# Fitting a nanobody to a bacterial aspartyl protease

A tryptophan on a loop was the landmark of this site on a bacterial aspartyl protease. Nearby strands carried hydrophobic side chains, and the loops held several acidic ones.

Target sequence: MGLTVLDVEVANPAKPGASEKLHFLIDSGVFFAIVPSPVLERLQIRPQPDTEVRFGLWDGSKILRKKGRALFRYGDRAGMSDVVFGEEGDCVLLSTQTLEALGLRLDPLRRELRPLPTIPAPSAARQARTRRKP

Starting nanobody: EVQLVESGGRLVRTGGSLRLSCAASGRIYLILQIGWFRQAPGKEREVVAAIRSSNGRTWHADFVKGRFTISRDNAKNTVYLQMNSLKPEDTAVYYCAAGIPSGYYGTEEYWGQGTQVTVSS

A model of the two together, with the target as the first chain:
Amino acid sequence: MGLTVLDVEVANPAKPGASEKLHFLIDSGVFFAIVPSPVLERLQIRPQPDTEVRFGLWDGSKILRKKGRALFRYGDRAGMSDVVFGEEGDCVLLSTQTLEALGLRLDPLRRELRPLPTIPAPSAARQARTRRKP
Amino acid sequence: EVQLVESGGRLVRTGGSLRLSCAASGRIYLILQIGWFRQAPGKEREVVAAIRSSNGRTWHADFVKGRFTISRDNAKNTVYLQMNSLKPEDTAVYYCAAGIPSGYYGTEEYWGQGTQVTVSS
Repeated sequence: MGLTVLDVEVANPAKPGASEKLHFLIDSGVFFAIVPSPVLERLQIRPQPDTEVRFGLWDGSKILRKKGRALFRYGDRAGMSDVVFGEEGDCVLLSTQTLEALGLRLDPLRRELRPLPTIPAPSAARQARTRRKP
Repeated sequence: EVQLVESGGRLVRTGGSLRLSCAASGRIYLILQIGWFRQAPGKEREVVAAIRSSNGRTWHADFVKGRFTISRDNAKNTVYLQMNSLKPEDTAVYYCAAGIPSGYYGTEEYWGQGTQVTVSS
């Protein structure tokens, strides 16, 4: 098993009392987490406007991919991150953006999750963390 | 990144059959579609058959319907092209290809090295 799996809760930031826990595969090379559309729909997470992407298939049909934002929780950690509305059969993926939102990074040599040594520069999470300097 | 390795191309007689294999490795969980293309000398590459990864739905070009069948074995991460009733005009290099998401929007295609199919009269 060379793949890293993490159990993370997904919630709607506007309705954070409801959540669903998923088994995510961590992929440091993807931009956005992928969560099954039915899960996001049950949590009442709506796609962001103008984020629909259509992928043309060789048979002339199309795949539609939408993007939204979700609250992710892991232990005592929580953070907001972009999420792709996964279609049936898509892998359930956790992105680097989502790990950073949780204050985590994947150690590539040991394949271990570690706290971020510094807060990277996304907007709200960076502001909240930088007030805690030694 | 996805790696694709084709095999099974060879010389066959008109009316014969052949099965091509494409072994996929790497970040295969990102593949949106996977399939077969072919290119005869002096002609443009053309799609032969494809599978939509999410639901396994298959598609075949009209010029091969009833003769070629695409299939996959998810346990082996392998896609097959069963080619029956072969004709000299099927002579081409056959390529396995996979499409994956790229960046914020759009797709990126990965290609195998190709395998030669020659159909003799």

Residues are numbered sequentially along each chain, not by an antibody scheme. The tryptophan, target W58, initially met the binder's framework and all three of its binding loops, CDR1 to CDR3. Every structure and binding change described here was predicted by computation, and none was observed experimentally. Each variant was made by editing the best binder so far, the working design, and was compared with it.

## 1. G103→Y and G106→S

These CDR3 glycines only grazed target F31 and F55, respectively. Replacing them was computed to be favorable, and the variant became the working design. In a shifted pose, Y103 lay against target V53, R65 and V84, while S106 brushed target F31. The added packing may have outweighed a lost salt bridge between binder R52 and target E87.

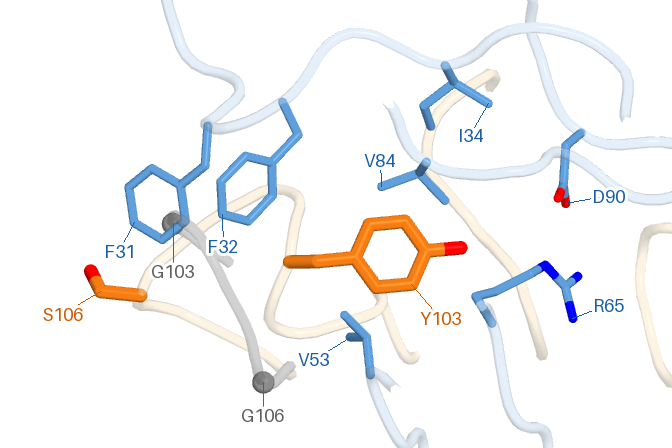
G103→Y and G106→S near target V53, R65 and V84, with the old binder laid onto the new pose (old side chains gray, new orange, target blue). Only one of the repeated predictions is pictured each time, with dashes for its possible hydrogen bonds; the text goes by what most predictions agree on, which may be fewer bonds.

## 2. Y29→R and G35→M

In CDR1, Y29 rested against target L25, D27, C91 and L93 and hydrogen-bonded to that aspartate, while G35 skimmed target W58. The edits were computed to be strongly unfavorable. No reliable pose emerged, but arginine plausibly suited the largely hydrophobic patch poorly.

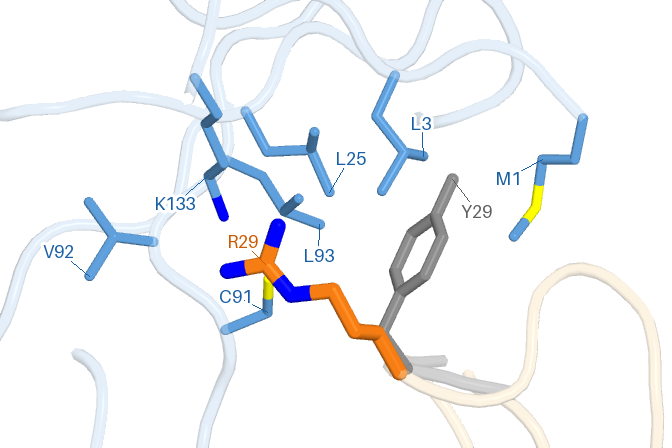
Y29→R laid onto the earlier pose, near target L25, C91 and L93.

## 3. Y29→L and Y103→F

Binder Y29 occupied the patch around target D27, and Y103 covered target V53, R65 and V84. The outcome was computed to be strongly unfavorable, and the binder could not be placed with confidence. Both edits removed a hydroxyl, and leucine also lacked the ring, so hydrophobic character alone was probably insufficient.

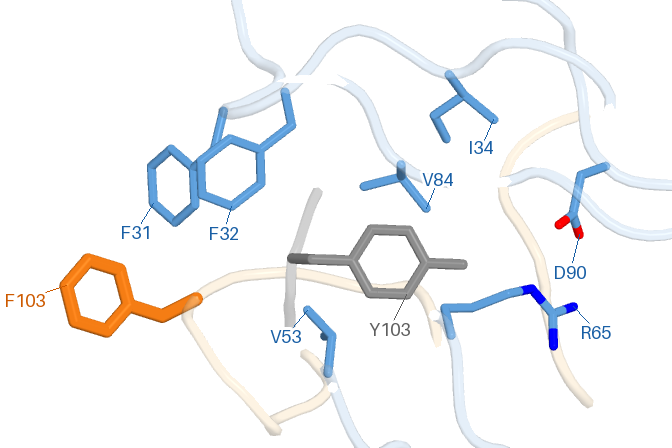
Y103→F laid onto the earlier pose, near target V53, R65 and V84.

## 4. G99→K and Y103→G

In CDR3, G99 lightly touched target F55 and W58, while Y103 still covered target V53, R65 and V84. Computed to be favorable, this pair was carried forward alongside S106. The pose shifted, K99 lay along target L57 and W58, and binder Y104 and T107 gained contact with target F32 and F55, respectively. Lysine's long hydrocarbon stem may have helped offset the packing lost at position 103.

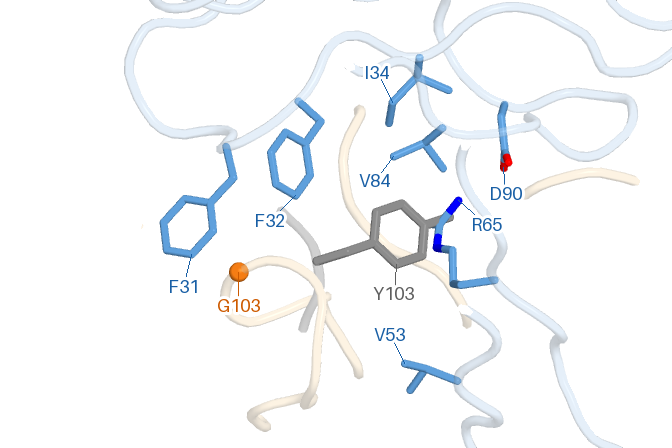
Y103→G beside target F31, V53, R65 and V84.

## 5. S54→R and W59→M

In CDR2, S54 contacted target G89, and W59 leaned on target D59. The variant was computed to be unfavorable. M59 kept its partner, while R54 reached target D90 but also approached target R65, where like charges probably repelled.

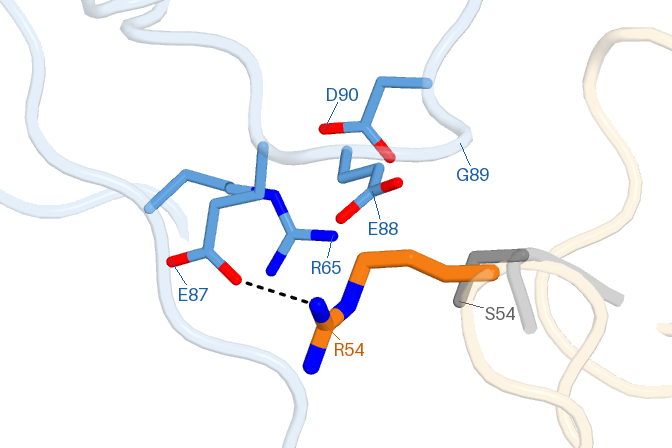
S54→R among target R65, E87, G89 and D90.

## 6. G103→P and Y105→L

G103 had grazed target F31, and Y105, also in CDR3, had met target V53. Together the edits were computed to be unfavorable. P103 pressed more closely on target F31 and L105 retained its partner, so the contacts did not explain the result. Proline may have constrained the loop awkwardly.

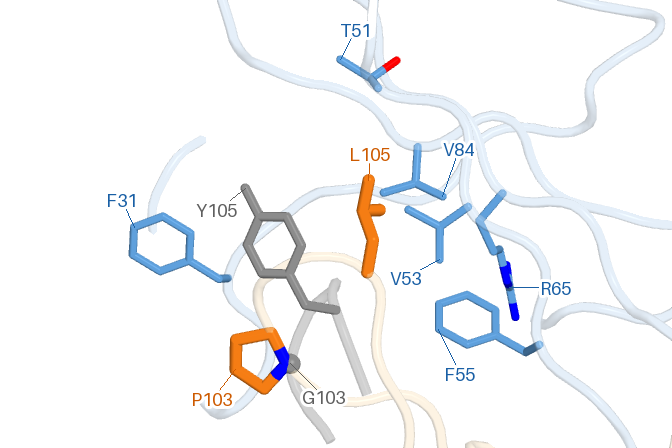
G103→P and Y105→L near target F31, V53 and F55.

## 7. A98→Y and Y105→L

A98 in CDR3 had marginal contact with target W58, and Y105 adjoined target V53. This combination was computed to be strongly unfavorable. Y98 gained no packing, L105 kept its partner, and binder Y29 lost target C91. The bulky new tyrosine may have disturbed the binder's own loops.

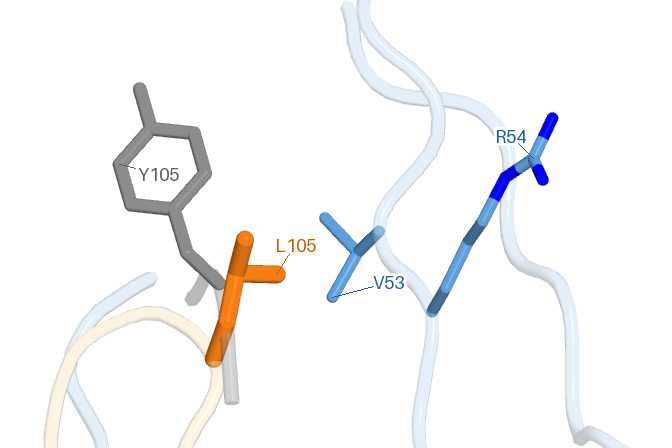
Y105→L beside target V53 and R54.

## 8. R27→Y and R52→E

R27 in CDR1 formed a salt bridge with target D27, while R52 in CDR2 paired with target E87 and lay across target L57 and I63. Exchanging the arginines was computed to be unfavorable. Both replacements made packing contacts, but the salt bridges vanished. A new one between binder R57 and target D59 apparently did not compensate.

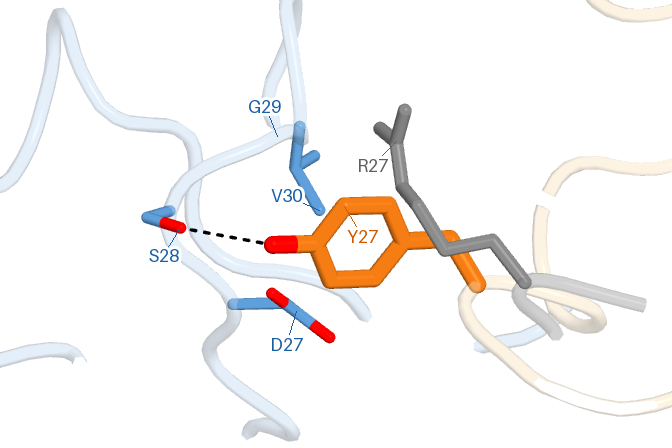
R27→Y near target D27, G29 and V30.

## 9. Q33→H and E109→D

Q33 in CDR1 touched target L57 and W58, hydrogen-bonding to the latter's backbone and to target D59. E109 in CDR3 flanked target W58. The edits were computed to be favorable, and both entered the working design.

H33 kept the backbone bond and fitted against target L57, W58 and D59, while D109 stayed beside the tryptophan. Binder R52 gained a hydrogen bond to the backbone of target K62, and binder S54 gained one to target E87. A flat, polar ring may have suited this loop, although neither edit was tested alone.

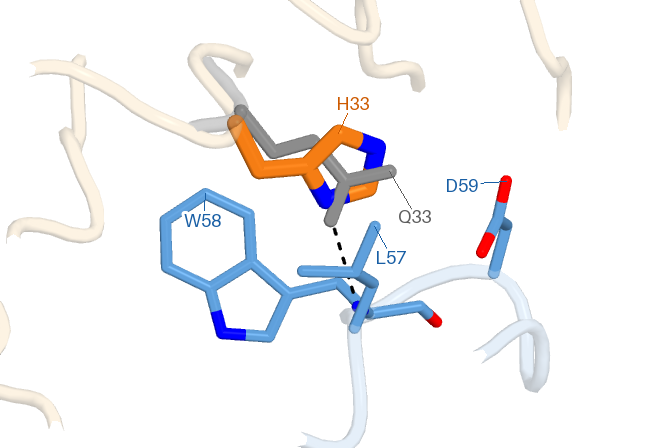
Q33→H against target L57, W58 and D59.

## 10. I28→T and H33→A

I28 in CDR1 had no persistent target contact, whereas H33 spanned target L57, W58 and D59. The change was computed to be unfavorable. T28 remained uninvolved, and A33 contacted only target W58, without the backbone bond. Losing the ring was the likelier cause.

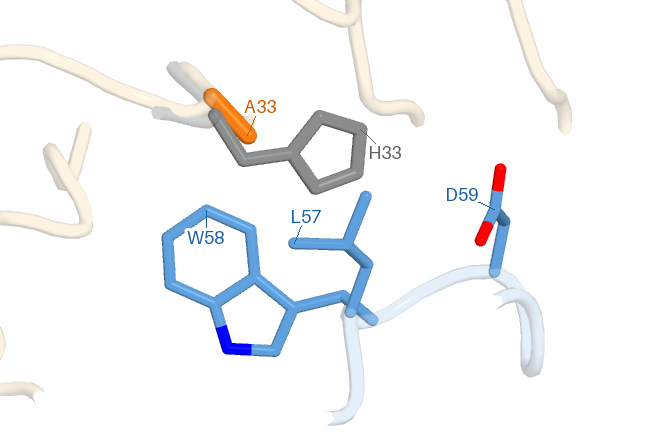
H33→A beside target L57, W58 and D59.

## 11. H33→Q and S106→D

H33 bonded to the backbone of target W58, and S106 skimmed target F55. This variant was computed to be unfavorable. Q33 preserved that bond and D106 remained peripheral, but binder R52 and S54 lost their hydrogen bonds to target K62 and E87. Histidine may therefore have helped position CDR2, though the added charge could also have mattered.

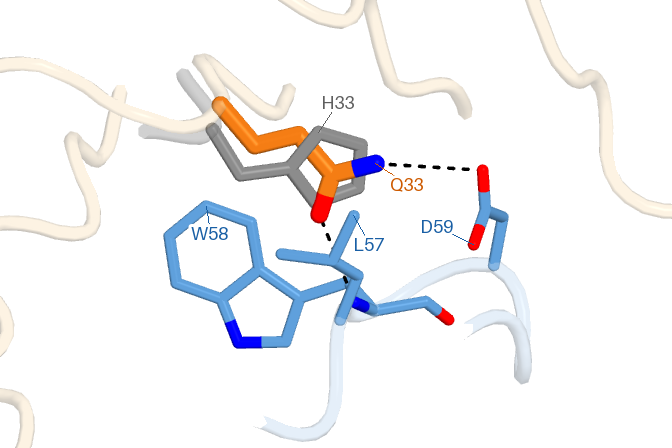
H33→Q beside target L57, W58 and D59.

## 12. R27→W and I34→M

R27 paired with target D27 and touched target G29, while I34 in CDR1 brushed target W58. Their replacement was computed to be strongly unfavorable. Neither new residue made much contact, and binder R52 and S54 let go of target E87. Lost charge pairing in both regions was a likely cause.

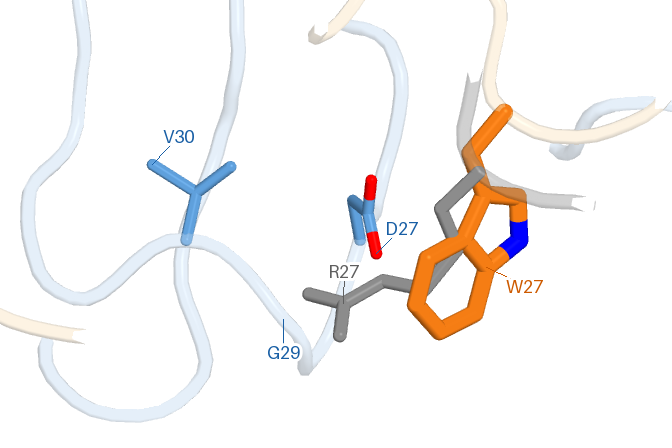
R27→W near target D27, G29 and V30.

## 13. R27→S and H33→A

R27 supplied the salt bridge to target D27, and H33 held the loop around target W58. Shortening both was computed to be strongly unfavorable. S27 and A33 scarcely reached the target, presumably leaving two separate anchor points loose at once.

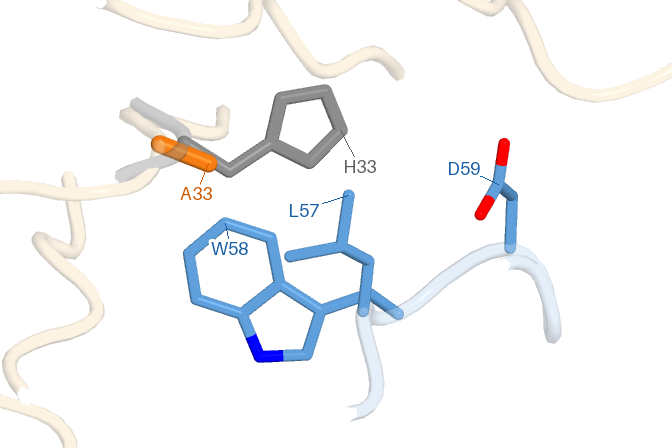
H33→A with target L57, W58 and D59.

## 14. A50→V and K99→W

A50 in CDR2 grazed target W58, and K99 ran alongside target L57 and W58. The bulkier pair was computed to be strongly unfavorable. Crowding around the target tryptophan was possible, but there was no dependable pose to confirm it.

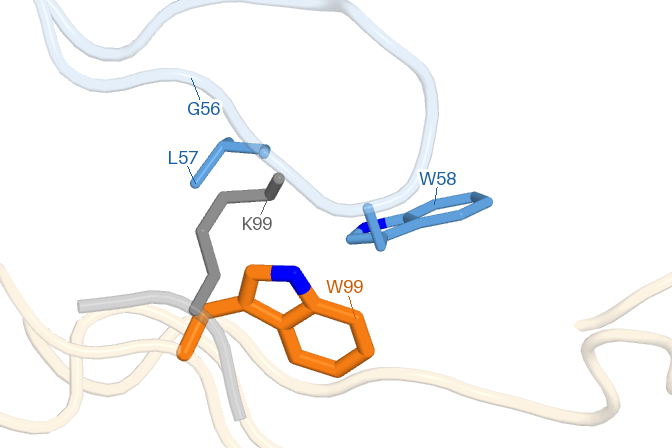
K99→W near target G56, L57 and W58.

## 15. Y29→G and S106→I

Y29 covered target L25, D27, C91 and L93, while S106 sat at the edge of target F55. The result was computed to be strongly unfavorable. G29 retained only a faint contact with target C91, and I106 added little. Losing the tyrosine's packing and hydrogen bond probably dominated.

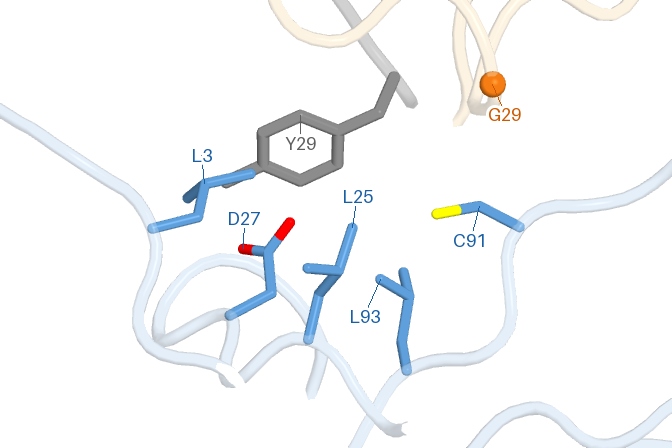
Y29→G among target L25, D27, C91 and L93.

## 16. Y104→I and S106→R

Y104 in CDR3 nestled among target F32, T51, V53, R65, K66, K67 and V84, hydrogen-bonding to the target backbone at T51, R65 and K67. S106 brushed target F55. The edits were computed to be unfavorable. R106 stayed marginal, and I104 kept only target F32, K67 and V84. The cost likely reflected isoleucine's smaller surface and lack of a hydroxyl.

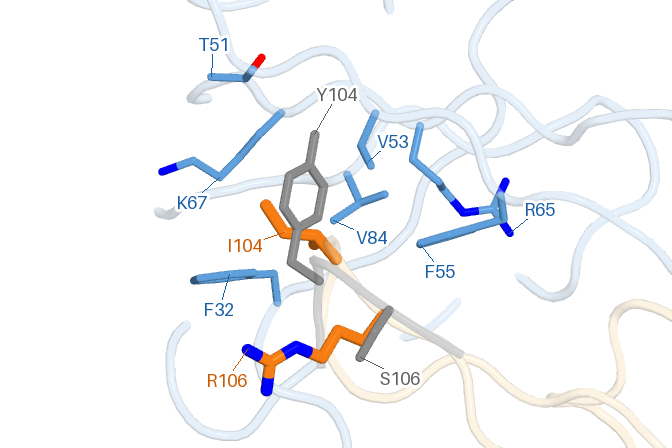
Y104→I and S106→R near target F32, F55, K67 and V84.

## 17. L32→V and S54→L

L32 in CDR1 bridged target F55 and I63, while S54 touched target G89 and hydrogen-bonded to target E87. This pair was computed to be strongly unfavorable. V32 no longer reached target F55, L54 extended to target D90 but lost the hydrogen bond, and binder R52 lost its salt bridge. Both hydrophobic and polar losses probably contributed.

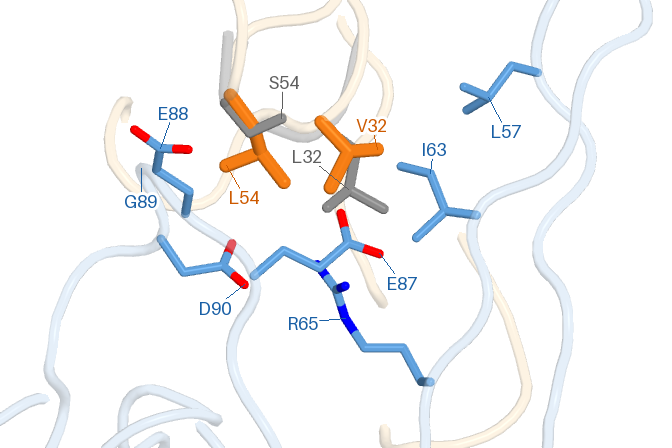
L32→V and S54→L near target I63, E87, G89 and D90.

## 18. Y104→P and Y105→H

Y104 bonded to the target backbone at T51, R65 and K67, and Y105 rested on target V53. Removing both tyrosines was computed to be unfavorable. P104 met only target F31 and F32, H105 made glancing contacts, and binder R52 left target E87 for the vicinity of positively charged target R65. The damage seemed to extend beyond CDR3.

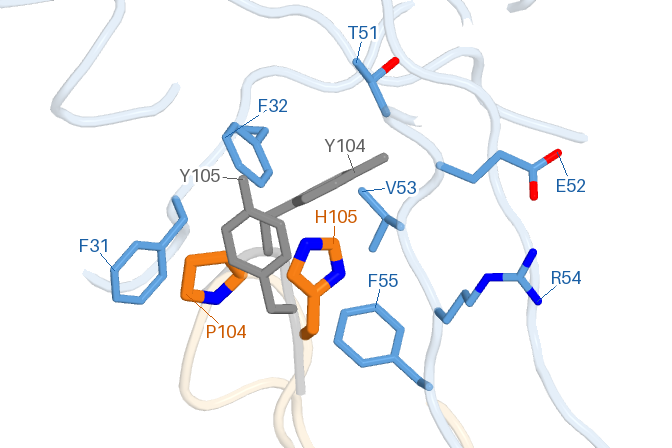
Y104→P and Y105→H near target F31, F32 and V53.

## The final design and what the target favored

Variant 9 was the best overall, carrying Q33→H, G99→K, G106→S and E109→D. It was computed to be far more favorable than the starting design, and its interface was predicted with confidence.

Final sequence: EVQLVESGGRLVRTGGSLRLSCAASGRIYLILHIGWFRQAPGKEREVVAAIRSSNGRTWHADFVKGRFTISRDNAKNTVYLQMNSLKPEDTAVYYCAAKIPSGYYSTEDYWGQGTQVTVSS

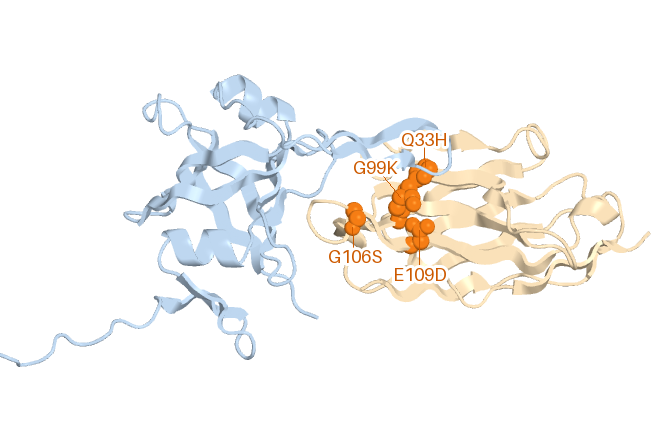
The final complex, with the target pale blue, the binder pale orange and side chains that differ from the start as orange spheres.

Because edits came in pairs, preferences at single positions remained inferences. Around target W58, the predictions favored a hydrogen-bonding ring at binder position 33 and a long, slender side chain at 99, supported by binder F37, A97 and D109. They favored tyrosines at binder positions 29 and 104, each combining broad packing with hydrogen bonding, and a leucine at 32 long enough to reach target F55. The acidic loops were best served by binder R27 facing target D27, and by binder R52 and the small, polar S54 facing target E87.

The predictions argued against removing those arginines or tyrosines, shrinking binder H33 or L32, placing proline at binder 103 or 104, and adding bulk at binder 50, 54 or 98.